# Mutating a minibinder against a putative pre-16S rRNA nuclease

The target, a putative pre-16S rRNA nuclease from Thioalkalivibrio (possibly one domain of it): MRLMAFDYGRRRIGIAVGDGLTGRARGLVTLATNHPGLQERLRVLVAEWRPEAFVVGWPTRDDGQPTALGPAIRGFGEALGREFGLPVYWADERLSSHLGRERIRRRGRDPGLDAHAAAVILEGWLTENTRNA

The starting binder, 94 residues long: SDLYEEFFEALAKAKSIDDMLDAAEKFRDEFKKHADLGKKRNKEILKIVEEFIKALEAVRKKARKKGFDEDEIWEALGDPQVDFVRKMFKALDQ

Predicted complex (target, then binder):
């Protein structure tokens, strides 16, 4: 199962690809969130990789409250699902391992988040959601 | 190979145009040194990487001349990155 994962931020989106059979993910690109051509860039990447599902990182504060970015992340993921007709999975910190919490802390302190962070999100999600592979 | 893995990981972690250029130039130089450039696929890969380097250099030159801020730089890097990935995945899938 081919997957595409997103680490959505105010200024940048990290994008990774991975395979549910191997459980491996790779950072692909980092793009500007607010670029007017973002949608067309996503179409090119989806057409080339042909993912069967999306994984969108869902940061949660240490106290369990949603971040201010939560509505934007939800809207982005829902638009992805509608645009491409594919299922969207949410990588929730509360359901993820220690790795998911580490990623969220790093993102908040490293404004230069990269495609590598999206790969970490996807590998964490695969670990929690592909018990048998 | 290890060379491809190192290249893609360096690109995934890149924080700047210079980081991307360093990764691509290192790959180009090592690839030229070790790859059989008589093979069509390897010629194509080299061409894709050299075009990527040229596109990044053009973005860097424009960014320096016009004084781009970080948002403008990443906006300008979008098309070069997508073009590179599309071409490389197609070449490697063969």
């Amino acid at each position: 199962m081919r997957l595409m994962a997103f680490d959505y931020g105010r200024r940048r989106i990290g994008i990774a690809v991975g395979d549910g059979l191997t459980g491996r993910a790779r950072g692909l690109v980092t793009l500007a969130t607010n670029h007017p051509g973002l949608q067309e860039r996503l179409r090119v990447l989806v057409a080339e990789w042909r993912p069967e599902a999306f994984v969108v990182g869902w940061p949660t504060r240490d106290d369990g409250q949603p971040t201010a970015l939560g509505p934007a992340i939800r809207g982005f993921g829902e638009a992805l699902g509608r645009e491409f007709g594919l299922p969207v999975y949410w990588a929730d910190e509360r359901l993820s391992s220690h790795l998911g919490r580490e990623r969220i802390r790093r993102r908040g302190r490293d404004p230069g988040l990269d495609a590598h962070a999206a790969a970490v999100i996807l590998e964490g999600w695969l670990t929690e959601n592909t018990r048998n592979a | 190979s290890d060379l491809y893995e190192e290249f893609f990981e360096a690109l995934a972690k890149a924080k700047s145009i210079d980081d991307m250029l360093d990764a691509a130039e290192k790959f180009r130089d090592e690839f030229k040194k070790h790859a059989d450039l008589g093979k069509k696929r390897n010629k194509e890969i080299l061409k894709i990487v050299e075009e990527f380097i040229k596109a990044l250099e053009a973005v860097r030159k424009k960014a320096r001349k016009k004084g781009f801020d970080e948002d403008e730089i990443w906006e300008a890097l979008g098309d070069p990155q997508v073009d590179f990935v599309r071409k490389m995945f197609k070449a490697l899938d063969q």

The target site centres on a strand running from R26 to A32. Around it lie R11, R12, H35, a helical face bearing R41, V44, L45, E48 and W49, and another bearing A115 and H116. The binder meets this surface mainly with helices 1 and 4.

All structures and binding effects here come from computation, not measurement. Each step mutates the running best and is compared with it. Below, residues belong to the binder unless marked as the target's.

## G78D+V82M

Q: G78 grazes target L31 and R41, while V82 rests on those and on target V44 and L45. Is binding better after G78D+V82M, or not?

A: Not. It's predicted to be worse. M82 keeps the same partners, and D78 gains a salt bridge to target R41 and a hydrogen bond to the target A32 backbone. However, E75 loses its backbone bond to target R41, so the added bulk may disturb neighbouring contacts.

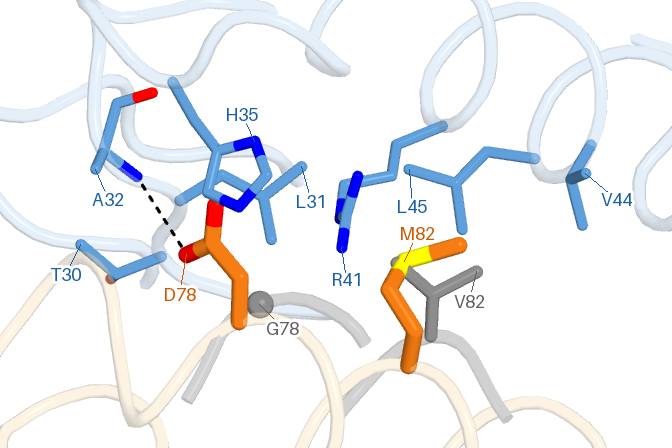
V82M and G78D near target L31, A32 and R41, with old side chains gray, new ones orange and target residues blue. The close-ups each come from a single predicted structure, whose polar contacts are dashed; some don't hold up in repeat predictions, and the text doesn't count them.

## A12S+G78Q

Q: A12 nestles against target G27, A115 and H116, bonding backbone to backbone with the last. G78 skims target L31 and R41. Does binding get worse or better with A12S+G78Q?

A: Far worse, the prediction says. No reliable binding pose emerges, perhaps because one or both positions lack room for a larger, polar residue.

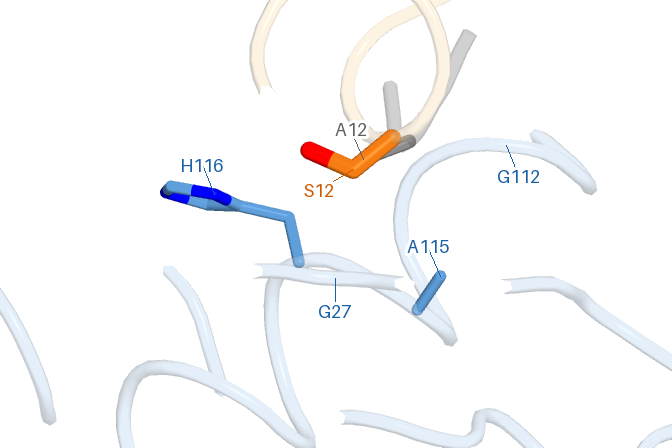
A12S beside target G27, A115 and H116.

## A12S+G78V

Q: Starting from those same contacts, does A12S+G78V sacrifice binding strength?

A: Yes, much of the predicted strength is sacrificed, and the pose is again uncertain. A hydrophobic residue at 78 offers no rescue, although the shared serine could explain both results.

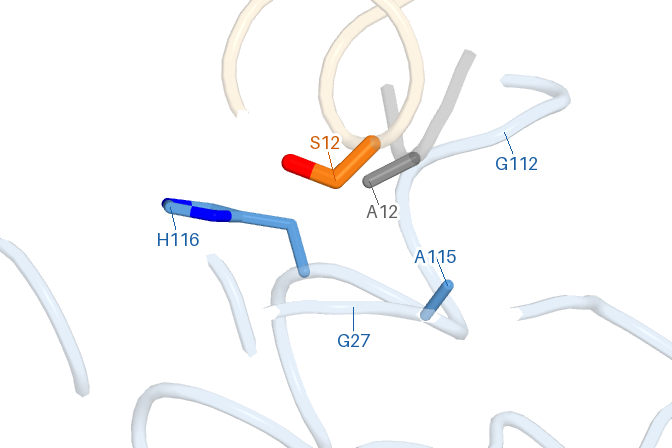
A12S with target G27, G112, A115 and H116.

## F8M+K15R

Q: F8 in helix 1 leans on target R26. K15, in a loop, forms salt bridges with target D110 and D114 and bonds to the target G112 backbone. Could you say whether F8M+K15R is favourable for binding?

A: Yes, it is predicted to be favourable, and it becomes the running best. M8 still meets target R26. R15 keeps both salt bridges, though it leaves target G112 and approaches the like-charged target R106. Flexible methionine or arginine's broader charged group may fit better, but neither effect is isolated.

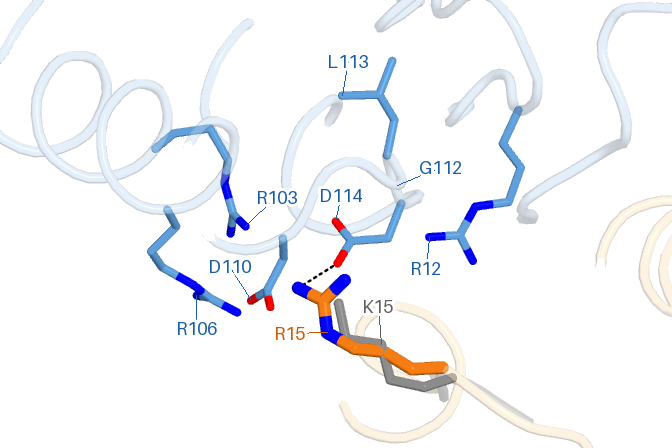
K15R among target R106, D110, G112 and D114.

## D79W+Q81Y

Q: In helix 4, D79 pairs with target R41, and Q81 touches target V29 and bonds to the target T30 backbone. With D79W+Q81Y, does the binder become less sticky?

A: Yes, far less sticky in the model, with no dependable pose. The aromatic rings probably cannot replace the salt bridge and hydrogen bond.

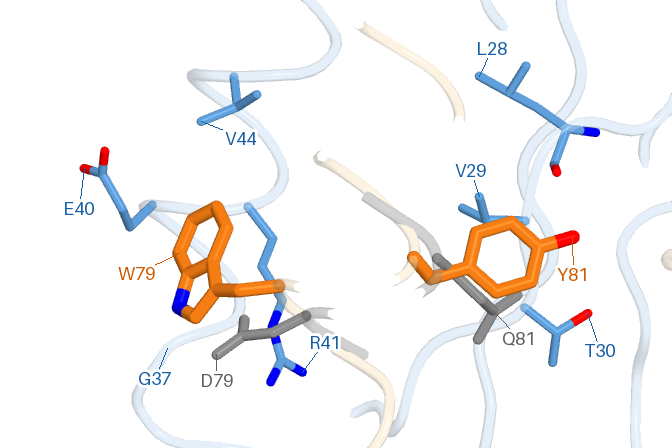
D79W and Q81Y laid onto the earlier pose, near target V29, T30 and R41.

## E70T+W74F

Q: E70 now only brushes target R12, while W74 lies against target R12 and T30. Is binding better after E70T+W74F, or not?

A: Not. It's computed to be far worse. Both new residues reach target P111, and F74 retains tryptophan's partners, so the contacts explain little. The smaller ring or the lost negative charge may matter beside an arginine.

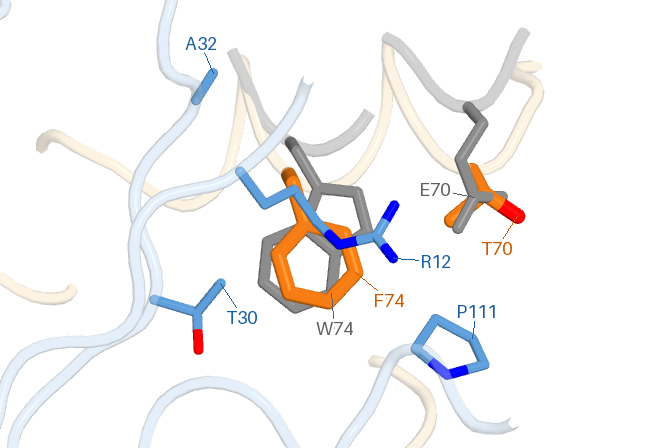
W74F and E70T with target R12, T30 and P111.

## A12Q+R86Y

Q: A12 sits against target G27, A115 and H116, and R86 against target V44 and E48. Can you tell me whether binding gets worse or better with A12Q+R86Y?

A: Far worse, by prediction. Q12 bonds to the target G27 backbone but gives up the backbone bond to target H116, while M8 and K13 lose their packing. Glutamine may push helix 1 away. Y86 keeps its neighbours but offers target E48 no positive charge.

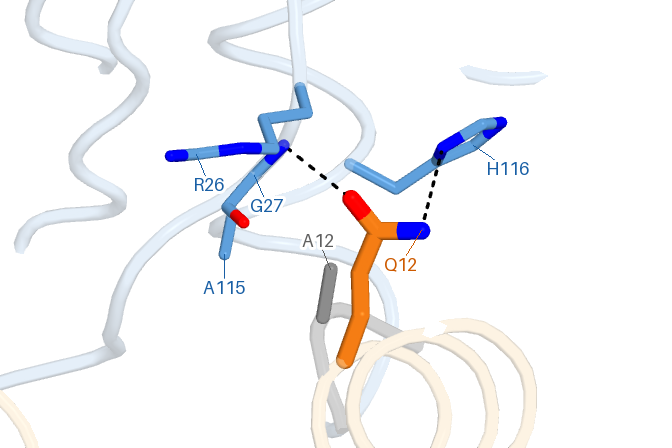
A12Q near target R26, G27 and H116.

## A12V+R15H

Q: A12 has its backbone bond to target H116, and R15 bridges to target D110 and D114. Does A12V+R15H sacrifice binding strength?

A: Yes, modelled strength falls. V12 adds contact with target L28 but loses the backbone bond, and M8 and K13 again disengage. H15 hydrogen-bonds to target D110 without either salt bridge. Crowding and lost charge could both contribute.

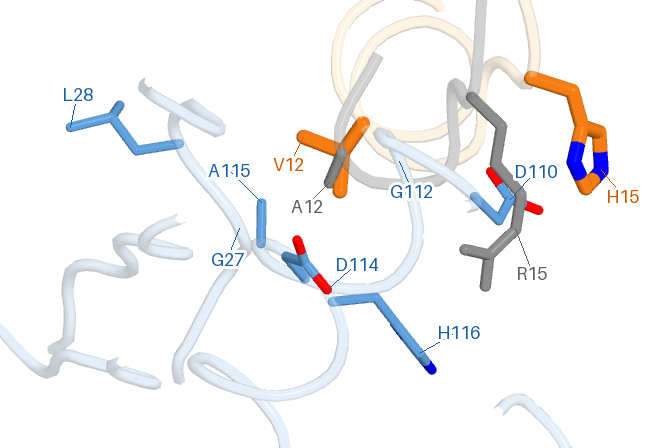
A12V and R15H with target L28, D110, D114 and H116.

## M8F+F89Y

Q: M8 touches target R26, and F89 lies against target L28, E48 and W49. Could you say whether M8F+F89Y is a favourable change?

A: It is predicted to be about neutral, so the running best stays. Y89 gains a hydrogen bond to target R26, while F8 makes no lasting contact. The gain and loss may cancel.

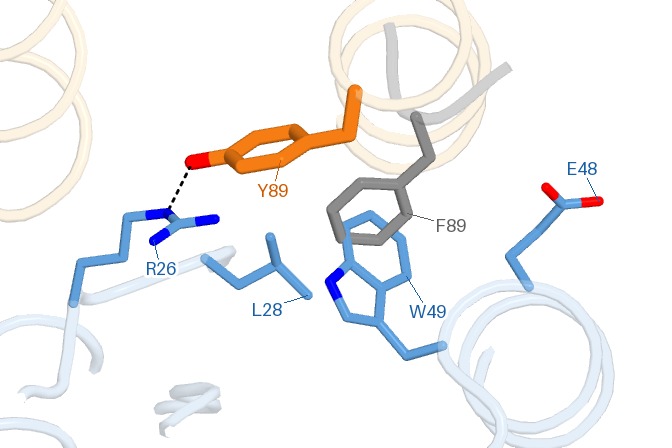
F89Y beside target R26, L28, E48 and W49.

## R15K+V85G

Q: R15 pairs with target D110 and D114, and V85 presses on target L28 and L45. With R15K+V85G, does the binder become less sticky?

A: Yes, it is expected to be far less sticky, and it cannot be placed with confidence. Lysine already serves in the starting design, so suspicion falls on glycine, which removes hydrophobic packing and tends to destabilize helices.

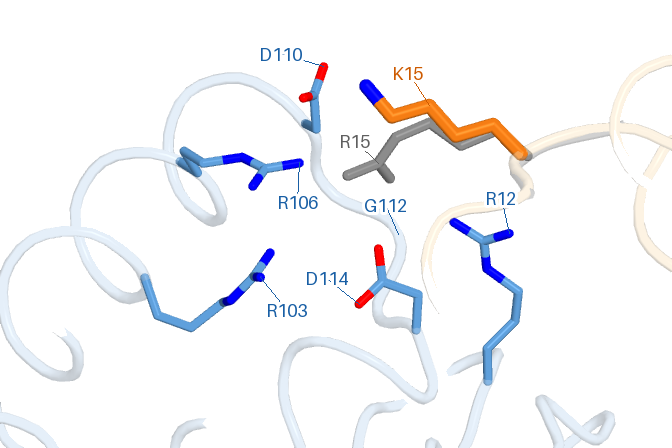
R15K laid onto the earlier pose, near target D110 and D114.

## E75G+V85A

Q: E75 touches target H35 and bonds through its backbone to target R41. V85 meets target L28 and L45. Is binding better after E75G+V85A, or not?

A: Better, yes, in the prediction, and both mutations carry forward. G75 retains the backbone bond, and A85 still touches target L28. No new contact explains the gain, but smaller residues may let helix 4 settle more comfortably.

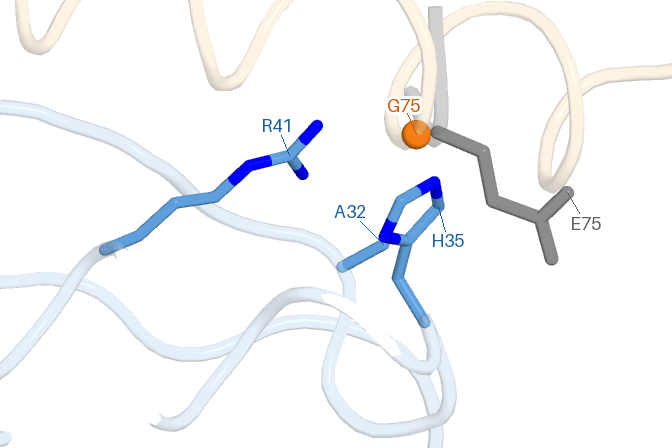
E75G near target A32, H35 and R41.

## Y4V+E9A

Q: In helix 1, Y4 scarcely reaches target R26, and E9 has no steady partner. Does binding get worse or better with Y4V+E9A?

A: Most likely neither, as modelled, and the pair is not kept. Neither new residue makes a lasting target contact, suggesting that these positions are peripheral.

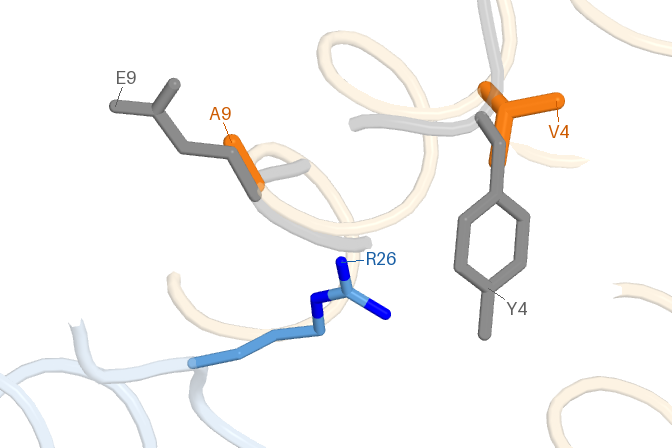
Y4V and E9A with target R26.

## E70D+D71Q

Q: E70 now bonds through its backbone to target R12, and D71 forms salt bridges with target R11 and R12. Does E70D+D71Q sacrifice binding strength?

A: No, predicted strength is roughly preserved, and the running best stands. Q71 merely brushes target N34, but D70 takes up a salt bridge to target R12, which may compensate.

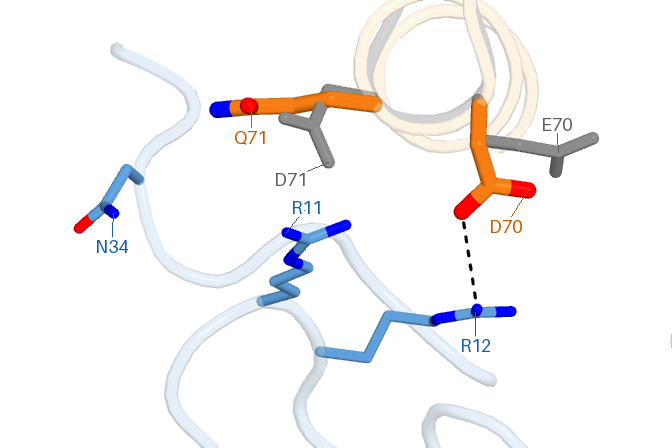
D71Q and E70D near target R11, R12 and N34.

## A14N+D79W

Q: Loop residue A14 has no regular target contact, while D79 pairs with target R41. Is A14N+D79W a favourable change?

A: No, it is computed to be strongly unfavourable, with no trustworthy pose. D79W is common to this loss and an earlier one, which points to its missing salt bridge or added bulk without proving either.

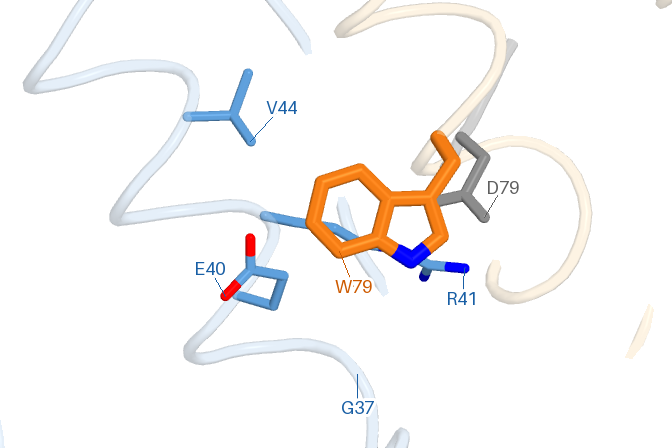
D79W laid onto the earlier pose, near target E40, R41 and V44.

## A12Y+G78E

Q: A12 fits against target G27, A115 and H116, and G78 lightly touches target L31 and R41. With A12Y+G78E, does the binder become less sticky?

A: Yes, far less sticky by prediction. The bound arrangement is unresolved, plausibly because large side chains enter two tight spaces.

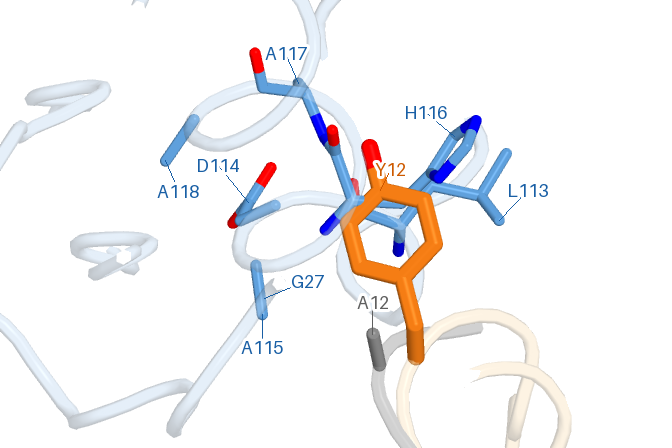
A12Y laid onto the earlier pose, among target G27, A115 and H116.

## D71E+G78N

Q: D71 bridges to target R11 and R12, and G78 grazes target L31 and R41. Is binding better after D71E+G78N, or not?

A: Not. It's predicted to be far worse. E71 holds neither arginine. N78 bonds to the target A32 backbone, but the backbone bonds from A12 to target H116 and from G75 to target R41 disappear. Filling position 78 may shift the whole binder.

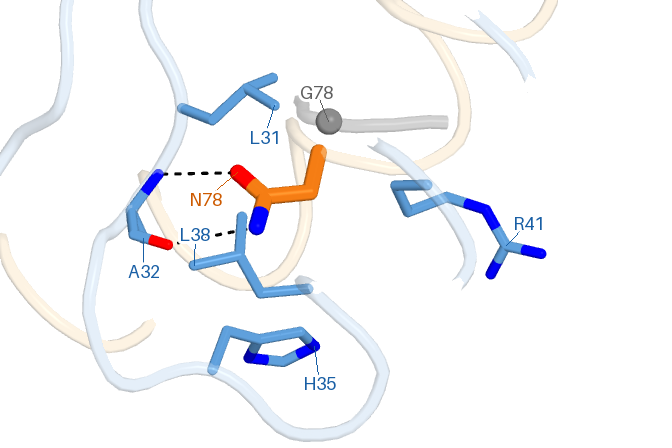
G78N beside target L31, A32 and R41.

## G75E+A85S

Q: G75 bonds through its backbone to target R41, and A85 rests on target L28. Does binding get worse or better with G75E+A85S?

A: Far worse, the model indicates. Both contacts survive and E75 regains target H35, but D71 loses its bridge to target R12. Since earlier running bests tolerate E75, polar serine beside a leucine may account for part of the drop.

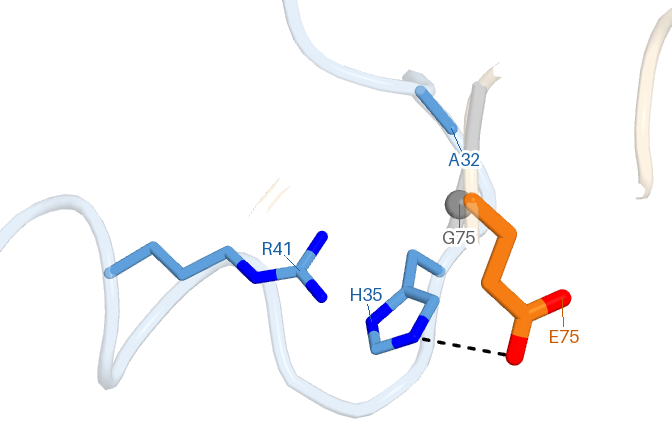
G75E with target A32, H35 and R41.

## D79K+F89Q

Q: D79 pairs with target R41, and F89 lies on target E48 and W49. Does D79K+F89Q sacrifice binding strength?

A: Yes, predicted strength drops sharply, and no convincing pose appears. Lysine probably repels the arginine, while glutamine forfeits aromatic packing.

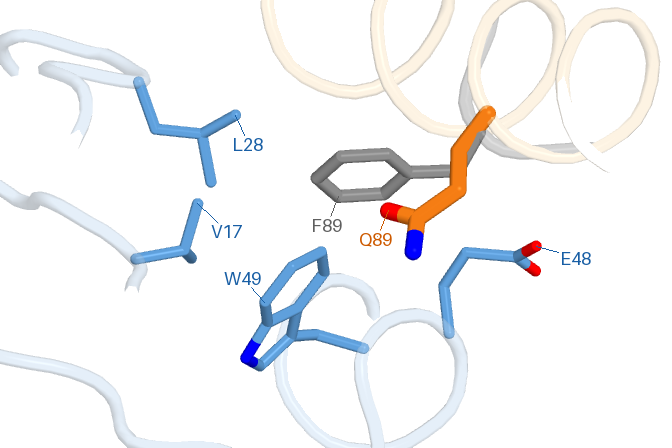
F89Q laid onto the earlier pose, near target L28, E48 and W49.

## M8W+G78Y

Q: M8 leans on target R26, and G78 just reaches target L31 and R41. Could you say whether M8W+G78Y is favourable?

A: No, it is modelled as highly unfavourable, with the binder's placement uncertain. Tyrosine probably overfills position 78, though tryptophan may contribute.

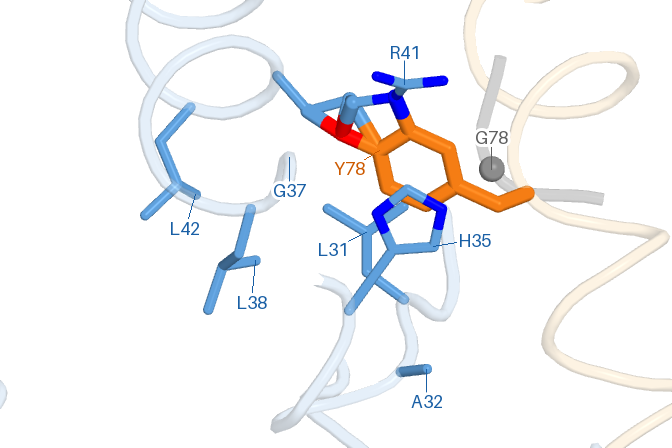
G78Y among target L31, A32, H35 and R41.

## The resulting design

The overall best carries F8M+K15R+E75G+V85A. It has a confidently modelled interface and is predicted to bind far better than the start.

Its sequence: SDLYEEFMEALAKARSIDDMLDAAEKFRDEFKKHADLGKKRNKEILKIVEEFIKALEAVRKKARKKGFDEDEIWGALGDPQVDFARKMFKALDQ

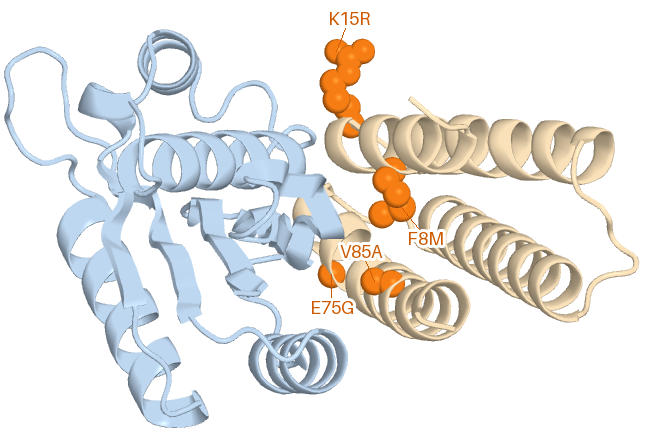
The whole final complex, with the target pale blue, the binder pale orange and side chains that differ from the start as orange spheres.

## What this target wants from a binder

Because the mutations come in pairs, preferences at single positions are inferences.

Helix 4 carries most of the interface. The predictions favor acidic side chains facing the target's arginines: one at 70 or 71 for target R12, and D79 for target R41. The favored designs keep W74 against target R12 and T30, and phenylalanine or tyrosine at 89 against target W49. Q81 bonds to the target strand, V82 packs into the target helix around V44 and L45, and R86 and K90 lie against target E48.

Where the proteins come close, the predictions favor small residues: A12 with its backbone bond to target H116, G78, and G75 together with nonpolar A85. M8 and R15 are also favored as a pair, although R15 is not among the final design's steady contacts.

The predictions argue against enlarging 12 or 78, putting a bulky or positive residue at 79, and using glycine or serine at 85. Variants that gain a hydrogen bond at 12 or 78 while losing existing backbone bonds are all predicted to bind less well.